The target is a WXG100 family type VII secretion target protein from Pseudonocardia. The binding site lies mostly on its helices, with a few loop residues, and mixes hydrophobic side chains with charged and polar ones.

Target sequence: MQPTVQLDPDRLRAHATRAAELAEVLRPQSTPHREAVLACRRSAGGEAVLAELDRLTTTVRRAAEELADLARALRSAAIEFETVDRDLGRDISLTERGLS

The starting binder is an 86-residue minibinder that meets this site with its first and second helices.

Starting sequence: MSVENVLRIYEKIAEDYVITQGILDYYFTEKAPEGLTERDLEFLLELKKVGTKQVEEASKYIKDPDKFDEWLDKEFKKVFEKYKNQ

This is the structural model for those sequences.
Amino acid sequence: MQPTVQLDPDRLRAHATRAAELAEVLRPQSTPHREAVLACRRSAGGEAVLAELDRLTTTVRRAAEELADLARALRSAAIEFETVDRDLGRDISLTERGLS
Amino acid sequence: MSVENVLRIYEKIAEDYVITQGILDYYFTEKAPEGLTERDLEFLLELKKVGTKQVEEASKYIKDPDKFDEWLDKEFKKVFEKYKNQ
Repeated sequence: MQPTVQLDPDRLRAHATRAAELAEVLRPQSTPHREAVLACRRSAGGEAVLAELDRLTTTVRRAAEELADLARALRSAAIEFETVDRDLGRDISLTERGLS
Repeated sequence: MSVENVLRIYEKIAEDYVITQGILDYYFTEKAPEGLTERDLEFLLELKKVGTKQVEEASKYIKDPDKFDEWLDKEFKKVFEKYKNQ
């Protein structure tokens, strides 16, 4: 029986790899130079820029953490699916909505 | 819900994030020593607001990543057009 909306371990691992790669891209990589921060604080409107930079960094870091968690969950699901399938025989095809 | 749609949205976010961080780095390394103008600061503020908004709004577009792409490109275009002429 070929699944029509089946999630299989190889697809789960491929998604996990993509999620992990995206988490690395979104990981904050730079801190503003000290001199640039001081220049911003002396300028009208500079504190608003620094506050928005902080907010962006926090928001992106959280997204990166969520993507890393998703990658781990997908890898764990792939292992569990293989184990259950081997031990108990395949029960049913998974649907298109698989992981939601 | 599709994991593929989620990943596609975050691929778009990652692409735009890299570009906007490059712009920020340029302003803080090349322009800041000579002084950032009020217009420079307004541009950076608006650019970073779109950057934050793309992450905050992503969940609304999980069922339609094409609409996310269109919306996000439009938001960035508004900022670039507003500050295009000095």

The structures and effects on binding described here are a prediction model's presumably sensible estimates, and none has been measured. Each step mutates the parent sequence, meaning the best design so far, and is compared with it.

Q: What does Val18Met do in the binder's first helix?

A: Predicted affinity is essentially unchanged, and the parent sequence stays. Val18 only grazes the target's Val25, whereas the longer methionine packs against it, and binder Val3 picks up target Leu74. The added hydrophobic contact brings no evident benefit.

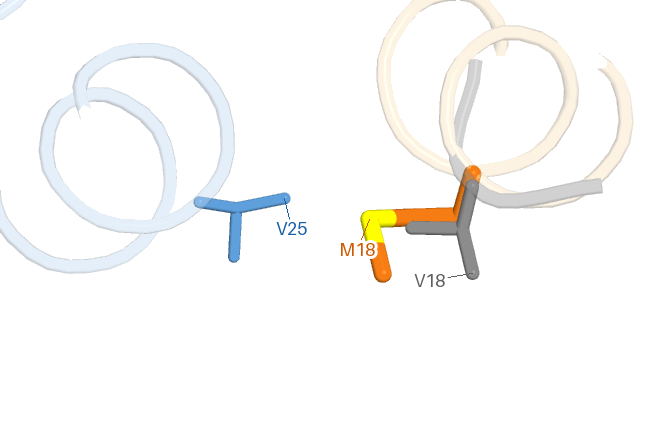
Val18Met beside target Val25, with the old side chain in gray, the new one in orange and target residues in blue. Each close-up shows one of several predicted models, with close polar atoms joined by dashes; the description keeps to bonds found in a majority of the models.

Q: How does Tyr17Ile, in the same helix, fare?

A: Predicted affinity rises, and Ile17 enters the parent sequence. The tyrosine lies against target Leu26 and Val60. Isoleucine keeps only Leu26, and binder Ala14 loses touch with target Val25. Lost contacts do not explain a gain, though a compact aliphatic side chain may suit this greasy patch better than a large ring with a hydroxyl.

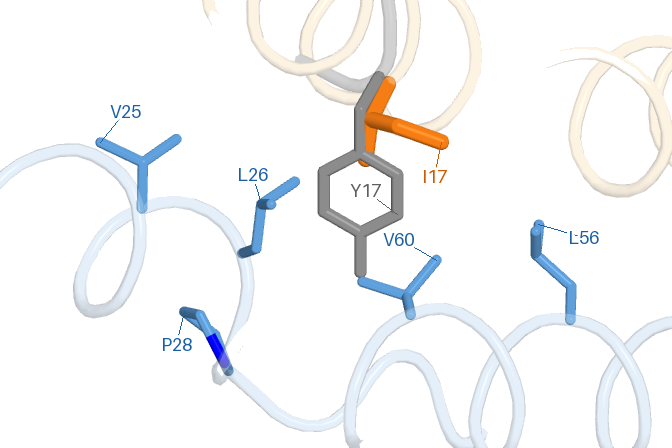
Tyr17Ile with target Val25, Leu26, Pro28, Leu56 and Val60.

Q: What happens with Val3Ser, near the binder's N-terminus?

A: Predicted affinity falls sharply, so Val3 stays. Serine trades valine's packing on target His15 for a hydrogen bond to it. Binder Glu4 switches its salt bridge from target Arg18 to Arg11, and contacts shift along the second helix too. A hydrogen bond that competes with water is probably a poor substitute for nonpolar cover here.

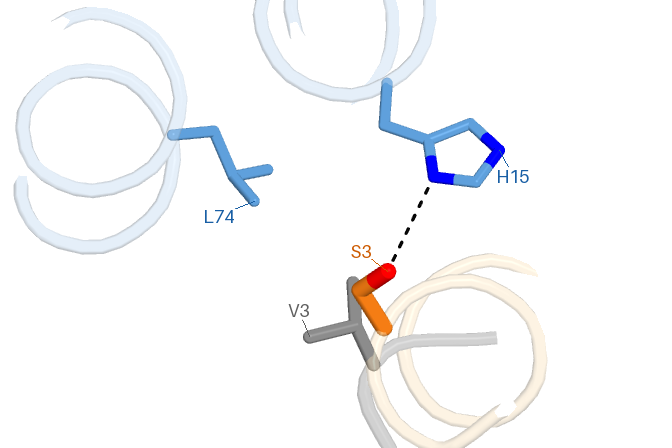
Val3Ser with target His15 and Leu74.

Q: What about Glu4Lys, one position along?

A: This step lowers predicted affinity and is dropped. Glu4 forms a salt bridge with target Arg18, while lysine finds no lasting partner. Binder Glu11 gains some packing on Arg18, but the loss of an attractive charge pair beside the arginine plausibly matters more.

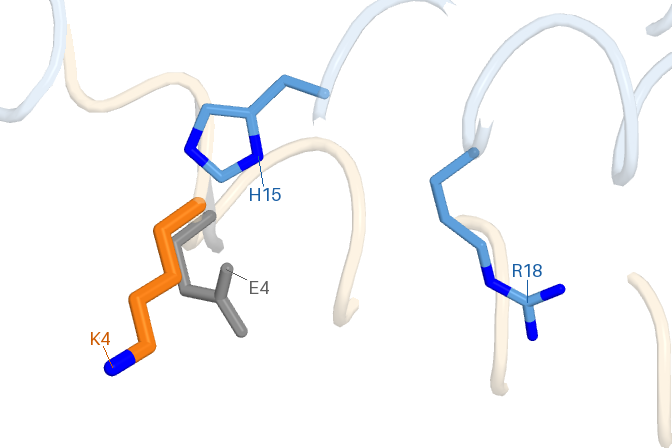
Glu4Lys with target His15 and Arg18.

Q: How does the binder's second helix respond to Leu45Trp?

A: Predicted affinity drops steeply, and Leu45 is retained. Tryptophan touches target Ala48, Val49 and Glu52 just as leucine does, and binder Thr52 adds contact with target Thr59. These contacts do not account for the drop, although the rigid indole may be too bulky to sit comfortably.

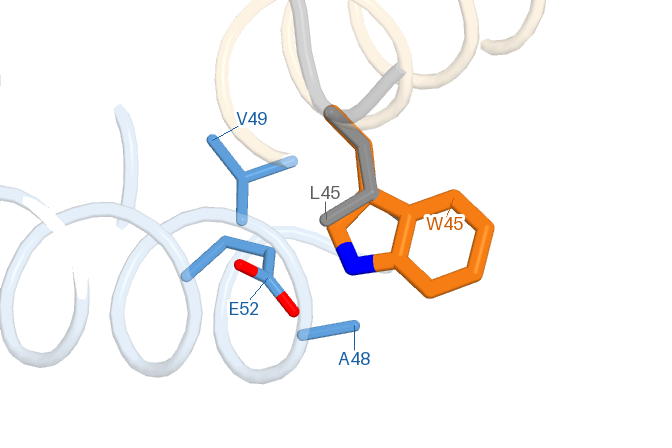
Leu45Trp with target Ala48, Val49 and Glu52.

Q: What follows from Ala14Met in the first helix?

A: The result is a large fall in predicted affinity, so Ala14 remains. Alanine rests on target Leu26, but methionine contacts Leu22 and Val25 instead, and the bridge from binder Glu4 to target Arg18 disappears. The helices may approach so closely here that a long side chain disturbs their alignment.

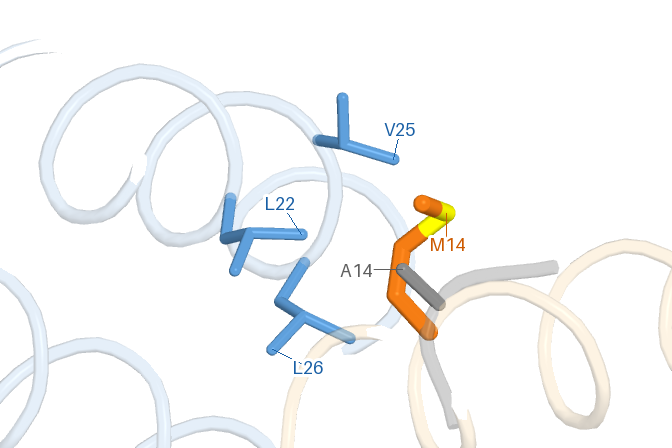
Ala14Met with target Leu22, Val25 and Leu26.

Q: What do Glu4Val and Glu11Asp do together in that helix?

A: Predicted affinity falls, and neither is kept. Val4 cannot pair with target Arg18 and merely brushes His15. Asp11 preserves the salt bridge that Glu11 makes to Arg18 but, being a methylene shorter, no longer packs on target Leu22. Either loss could matter, and this step cannot separate them.

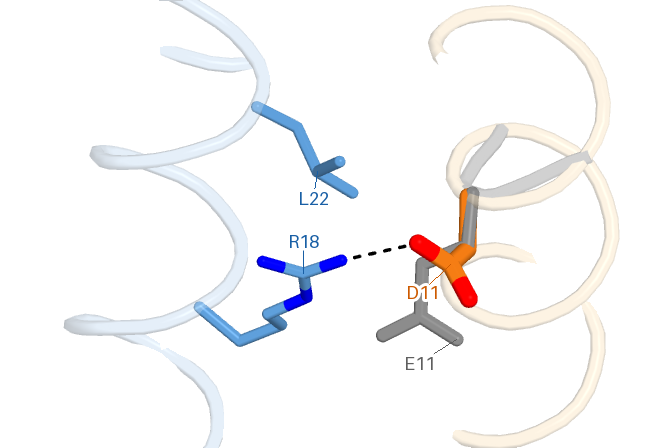
Glu11Asp with target Arg18 and Leu22.

Q: What is the effect of Leu41His in the second helix?

A: Predicted affinity goes down, leaving Leu41 in place. Leucine packs on target Val49. Histidine keeps that contact, adds Gly45 and hydrogen-bonds to the backbone of Ala44 in the target's loop. The extra contacts do not pay off, perhaps because a polar ring costs more to strip of water.

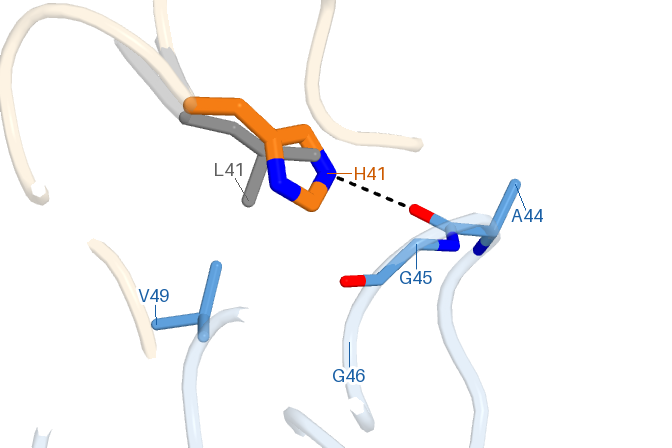
Leu41His with target Ala44, Gly45, Gly46 and Val49, the old binder laid onto the new pose.

Q: Back in the first helix, what does Glu11Tyr do?

A: Predicted affinity falls a long way, and the mutation is discarded. Glu11 both pairs with target Arg18 and packs on Leu22. With tyrosine, the binder cannot be placed reliably, so its new contacts are unknown. Losing the charge while adding a bulky ring is a possible cause.

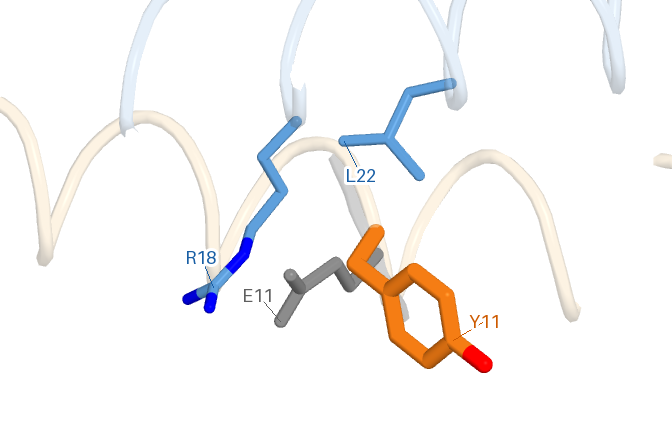
Glu11Tyr with target Arg18 and Leu22.

Q: And Glu4Tyr, in the same helix?

A: Predicted affinity declines sharply, so the parent sequence holds. The salt bridge to target Arg18 gives way to a glancing contact with His15, and binder Leu7 loses its packing on Arg18 as well. The ring seems to offer little in return for the missing charge.

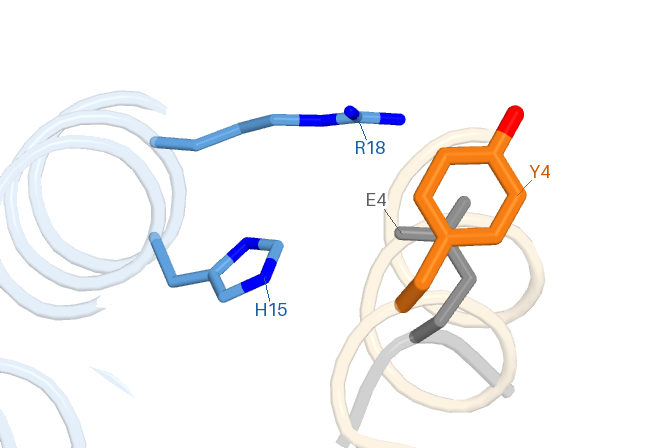
Glu4Tyr with target His15 and Arg18.

Q: How does Glu4Ile compare with the parent sequence?

A: Predicted affinity falls, and Glu4 stays. Isoleucine does pack on target His15, but it cannot replace the salt bridge to Arg18. Every replacement tried here removes the negative charge and fares worse, which suggests that the charge is what this position contributes.

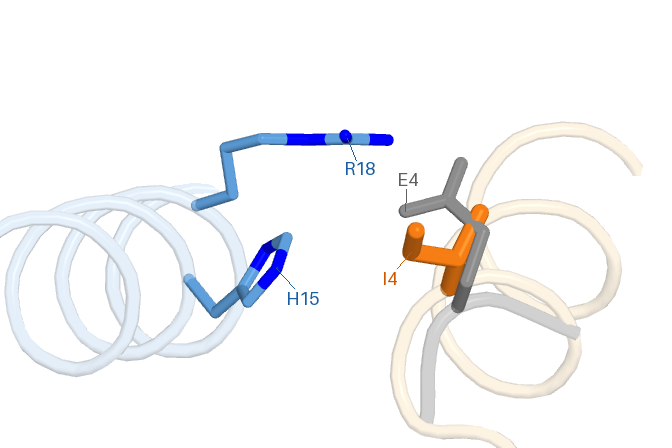
Glu4Ile with target His15 and Arg18.

Q: What comes of pairing Leu7Ala in the first helix with Lys48Met in the second?

A: Predicted affinity rises, and both join the parent sequence. Ala7 gives up leucine's packing on target His15, Arg18 and Ala19 and only skims Leu22, while binder Glu4 turns from target Arg18 to Arg11. Met48 keeps lysine's contacts with target Glu52, Leu53 and Leu56 and adds Val49. An uncharged chain could suit that largely hydrophobic patch, but this step alone cannot assign credit.

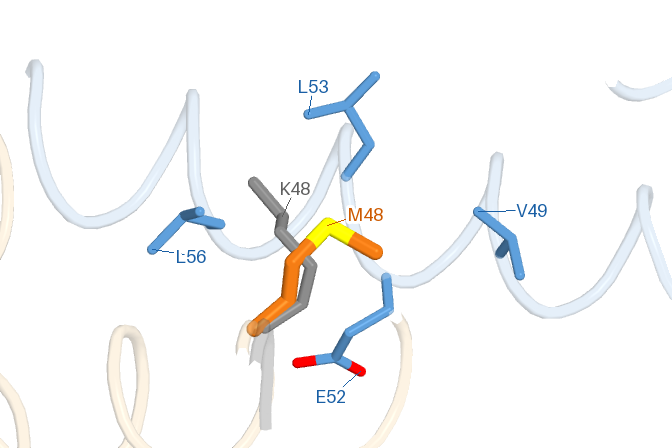
Lys48Met with target Val49, Glu52, Leu53 and Leu56.

Q: What does Thr20Asn do in the first helix?

A: It brings predicted affinity down and is not adopted. Thr20 makes only slight contact with target Leu56, and asparagine has no steady partner. So small a contact hardly explains the result, though a more polar amide may be less welcome near the leucine.

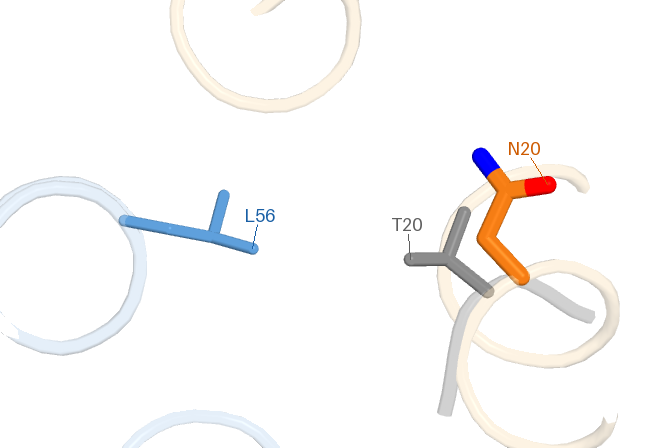
Thr20Asn beside target Leu56.

Q: What happens with Leu36Ile, in the loop between the binder's first and second helices?

A: Predicted affinity falls steeply, so Leu36 is kept. Its backbone hydrogen-bonds to target Ser43, whereas Ile36 has no stable contact. New hydrogen bonds from binder Gln21 to the backbone of target Gln29, and from binder Asp25 to target His33, fail to compensate. Isoleucine branches closer to the backbone and may reshape the loop.

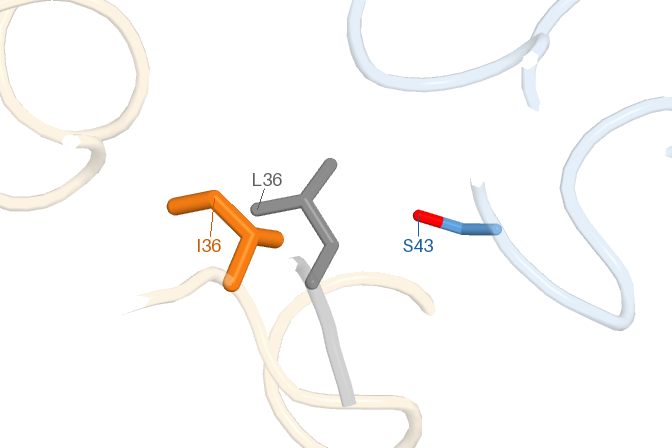
Leu36Ile beside target Ser43.

Q: How does Met48Trp turn out in the second helix?

A: There is a large drop in predicted affinity, and Met48 stays. Methionine lies among target Val49, Glu52, Leu53 and Leu56, but the tryptophan variant yields no trustworthy arrangement of the complex. Its broad, rigid ring may not fit a space that a flexible chain can follow.

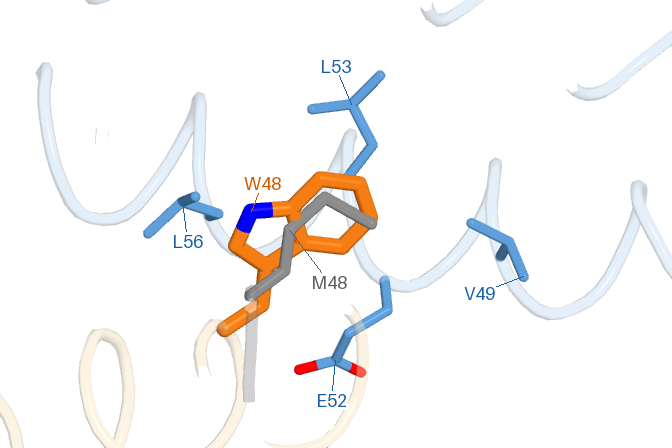
Met48Trp with target Val49, Glu52, Leu53 and Leu56.

Q: What about Lys49Asn, next door?

A: Predicted affinity falls markedly, and the mutation is set aside. Lys49 packs along target Glu52, while the shorter asparagine scarcely reaches Glu52 or Arg55. Binder Thr52 also loses its hydrogen bond to target Glu52. Lysine's length, and possibly its positive charge, seem useful beside this acid.

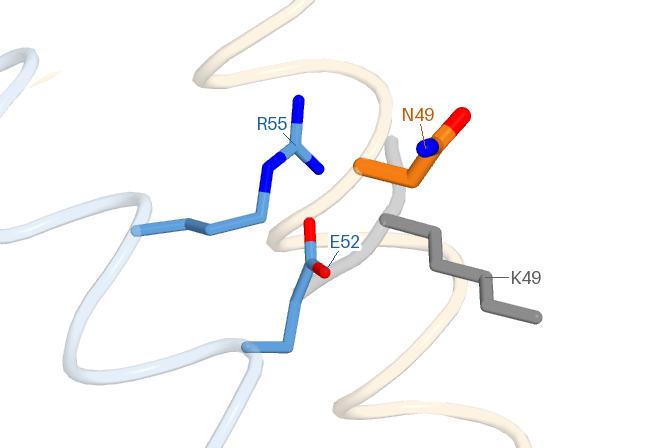
Lys49Asn with target Glu52 and Arg55.

Q: What does Met48Ile do in the same helix?

A: Predicted affinity falls, so methionine remains. Isoleucine still contacts target Glu52, Leu53 and Leu56 but misses Val49, and the hydrogen bond from binder Thr52 to target Glu52 is lost. Taken with the lysine and tryptophan variants, this suggests a preference for a chain that is both nonpolar and flexible.

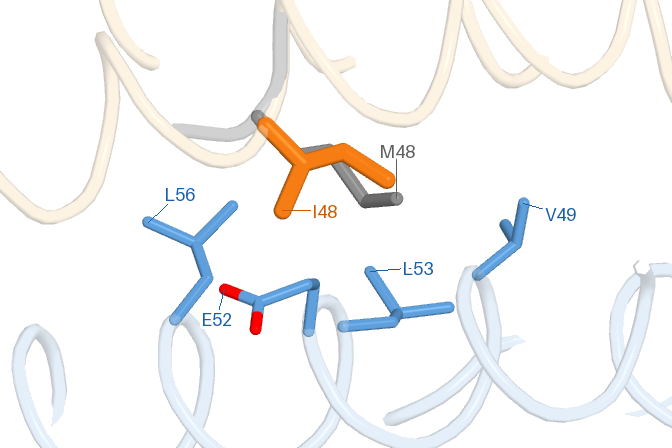
Met48Ile with target Val49, Glu52, Leu53 and Leu56.

Q: What is the effect of Ala7Leu in the first helix?

A: Predicted affinity rises, and Leu7 returns to the parent sequence. Where alanine only skims target Leu22, leucine again packs on His15, Arg18 and Ala19, probably filling space that alanine leaves open. Binder Glu4 leaves target Arg11 and pairs with Arg18. Further along, binder Val18 packs on target Gln29, and binder Gln21 hydrogen-bonds to that residue's backbone and to target His33. Since undoing Leu7Ala helps, the earlier paired gain can be credited to Lys48Met.

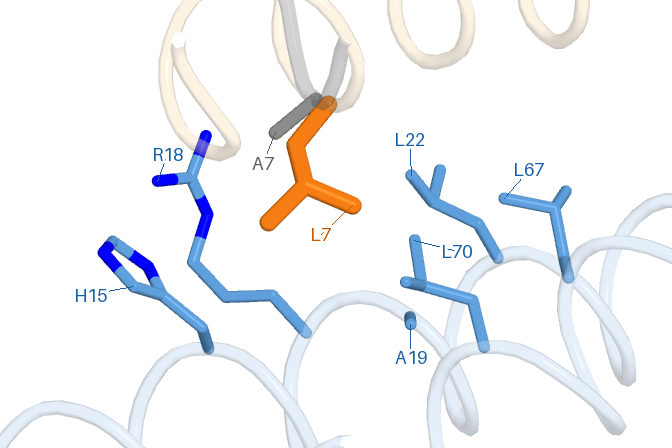
Ala7Leu with target His15, Arg18, Ala19, Leu22, Leu67 and Leu70.

This last design is the best overall. It differs from the start only by Tyr17Ile and Lys48Met, yet its predicted affinity is much higher, and its interface is modelled with confidence.

Final sequence: MSVENVLRIYEKIAEDIVITQGILDYYFTEKAPEGLTERDLEFLLELMKVGTKQVEEASKYIKDPDKFDEWLDKEFKKVFEKYKNQ

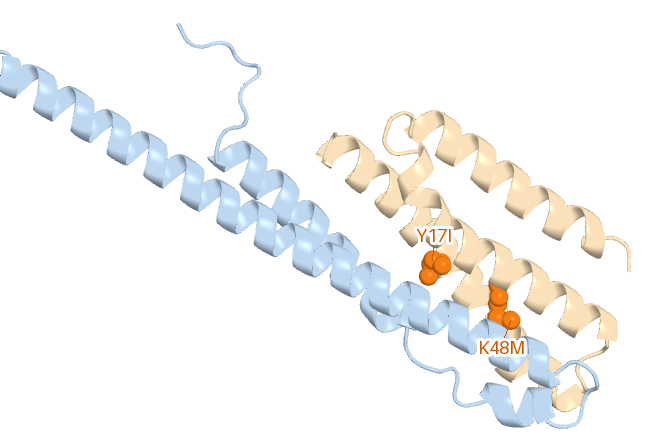
The whole final complex, with the target in pale blue, the binder in pale orange and the side chains that differ from the start as orange spheres.

Q: What does this target want from a binder?

A: On the binder's first helix, the predictions favor nonpolar Val3 and Leu7 against target His15, with Glu4 and Glu11 supplying negative charge to target Arg18. They favor a small Ala14 and an aliphatic Ile17 against target Leu26, and threonine over asparagine at position 20. In the loop, leucine is preferred to isoleucine at position 36.

On the second helix, they favor Leu41, Leu45 and a flexible Met48 over the hydrophobic patch around target Val49, Leu53 and Leu56, with the long Lys49 beside target Glu52. The final model also has binder Tyr10 on target Leu67, binder Phe28 against target Ala36, Ala39 and their neighbors, binder Thr52 bonded to target Glu52, and binder Glu56 paired with target Arg55, though none of these binder positions is varied.

The predictions argue against removing either acid near target Arg18, putting polar side chains at binder positions 3 and 41, shrinking Leu7 or Lys49, enlarging Ala14, or placing tryptophan at 45 or 48. Matching size, shape and charge to each patch appears to count for more than simply adding contacts.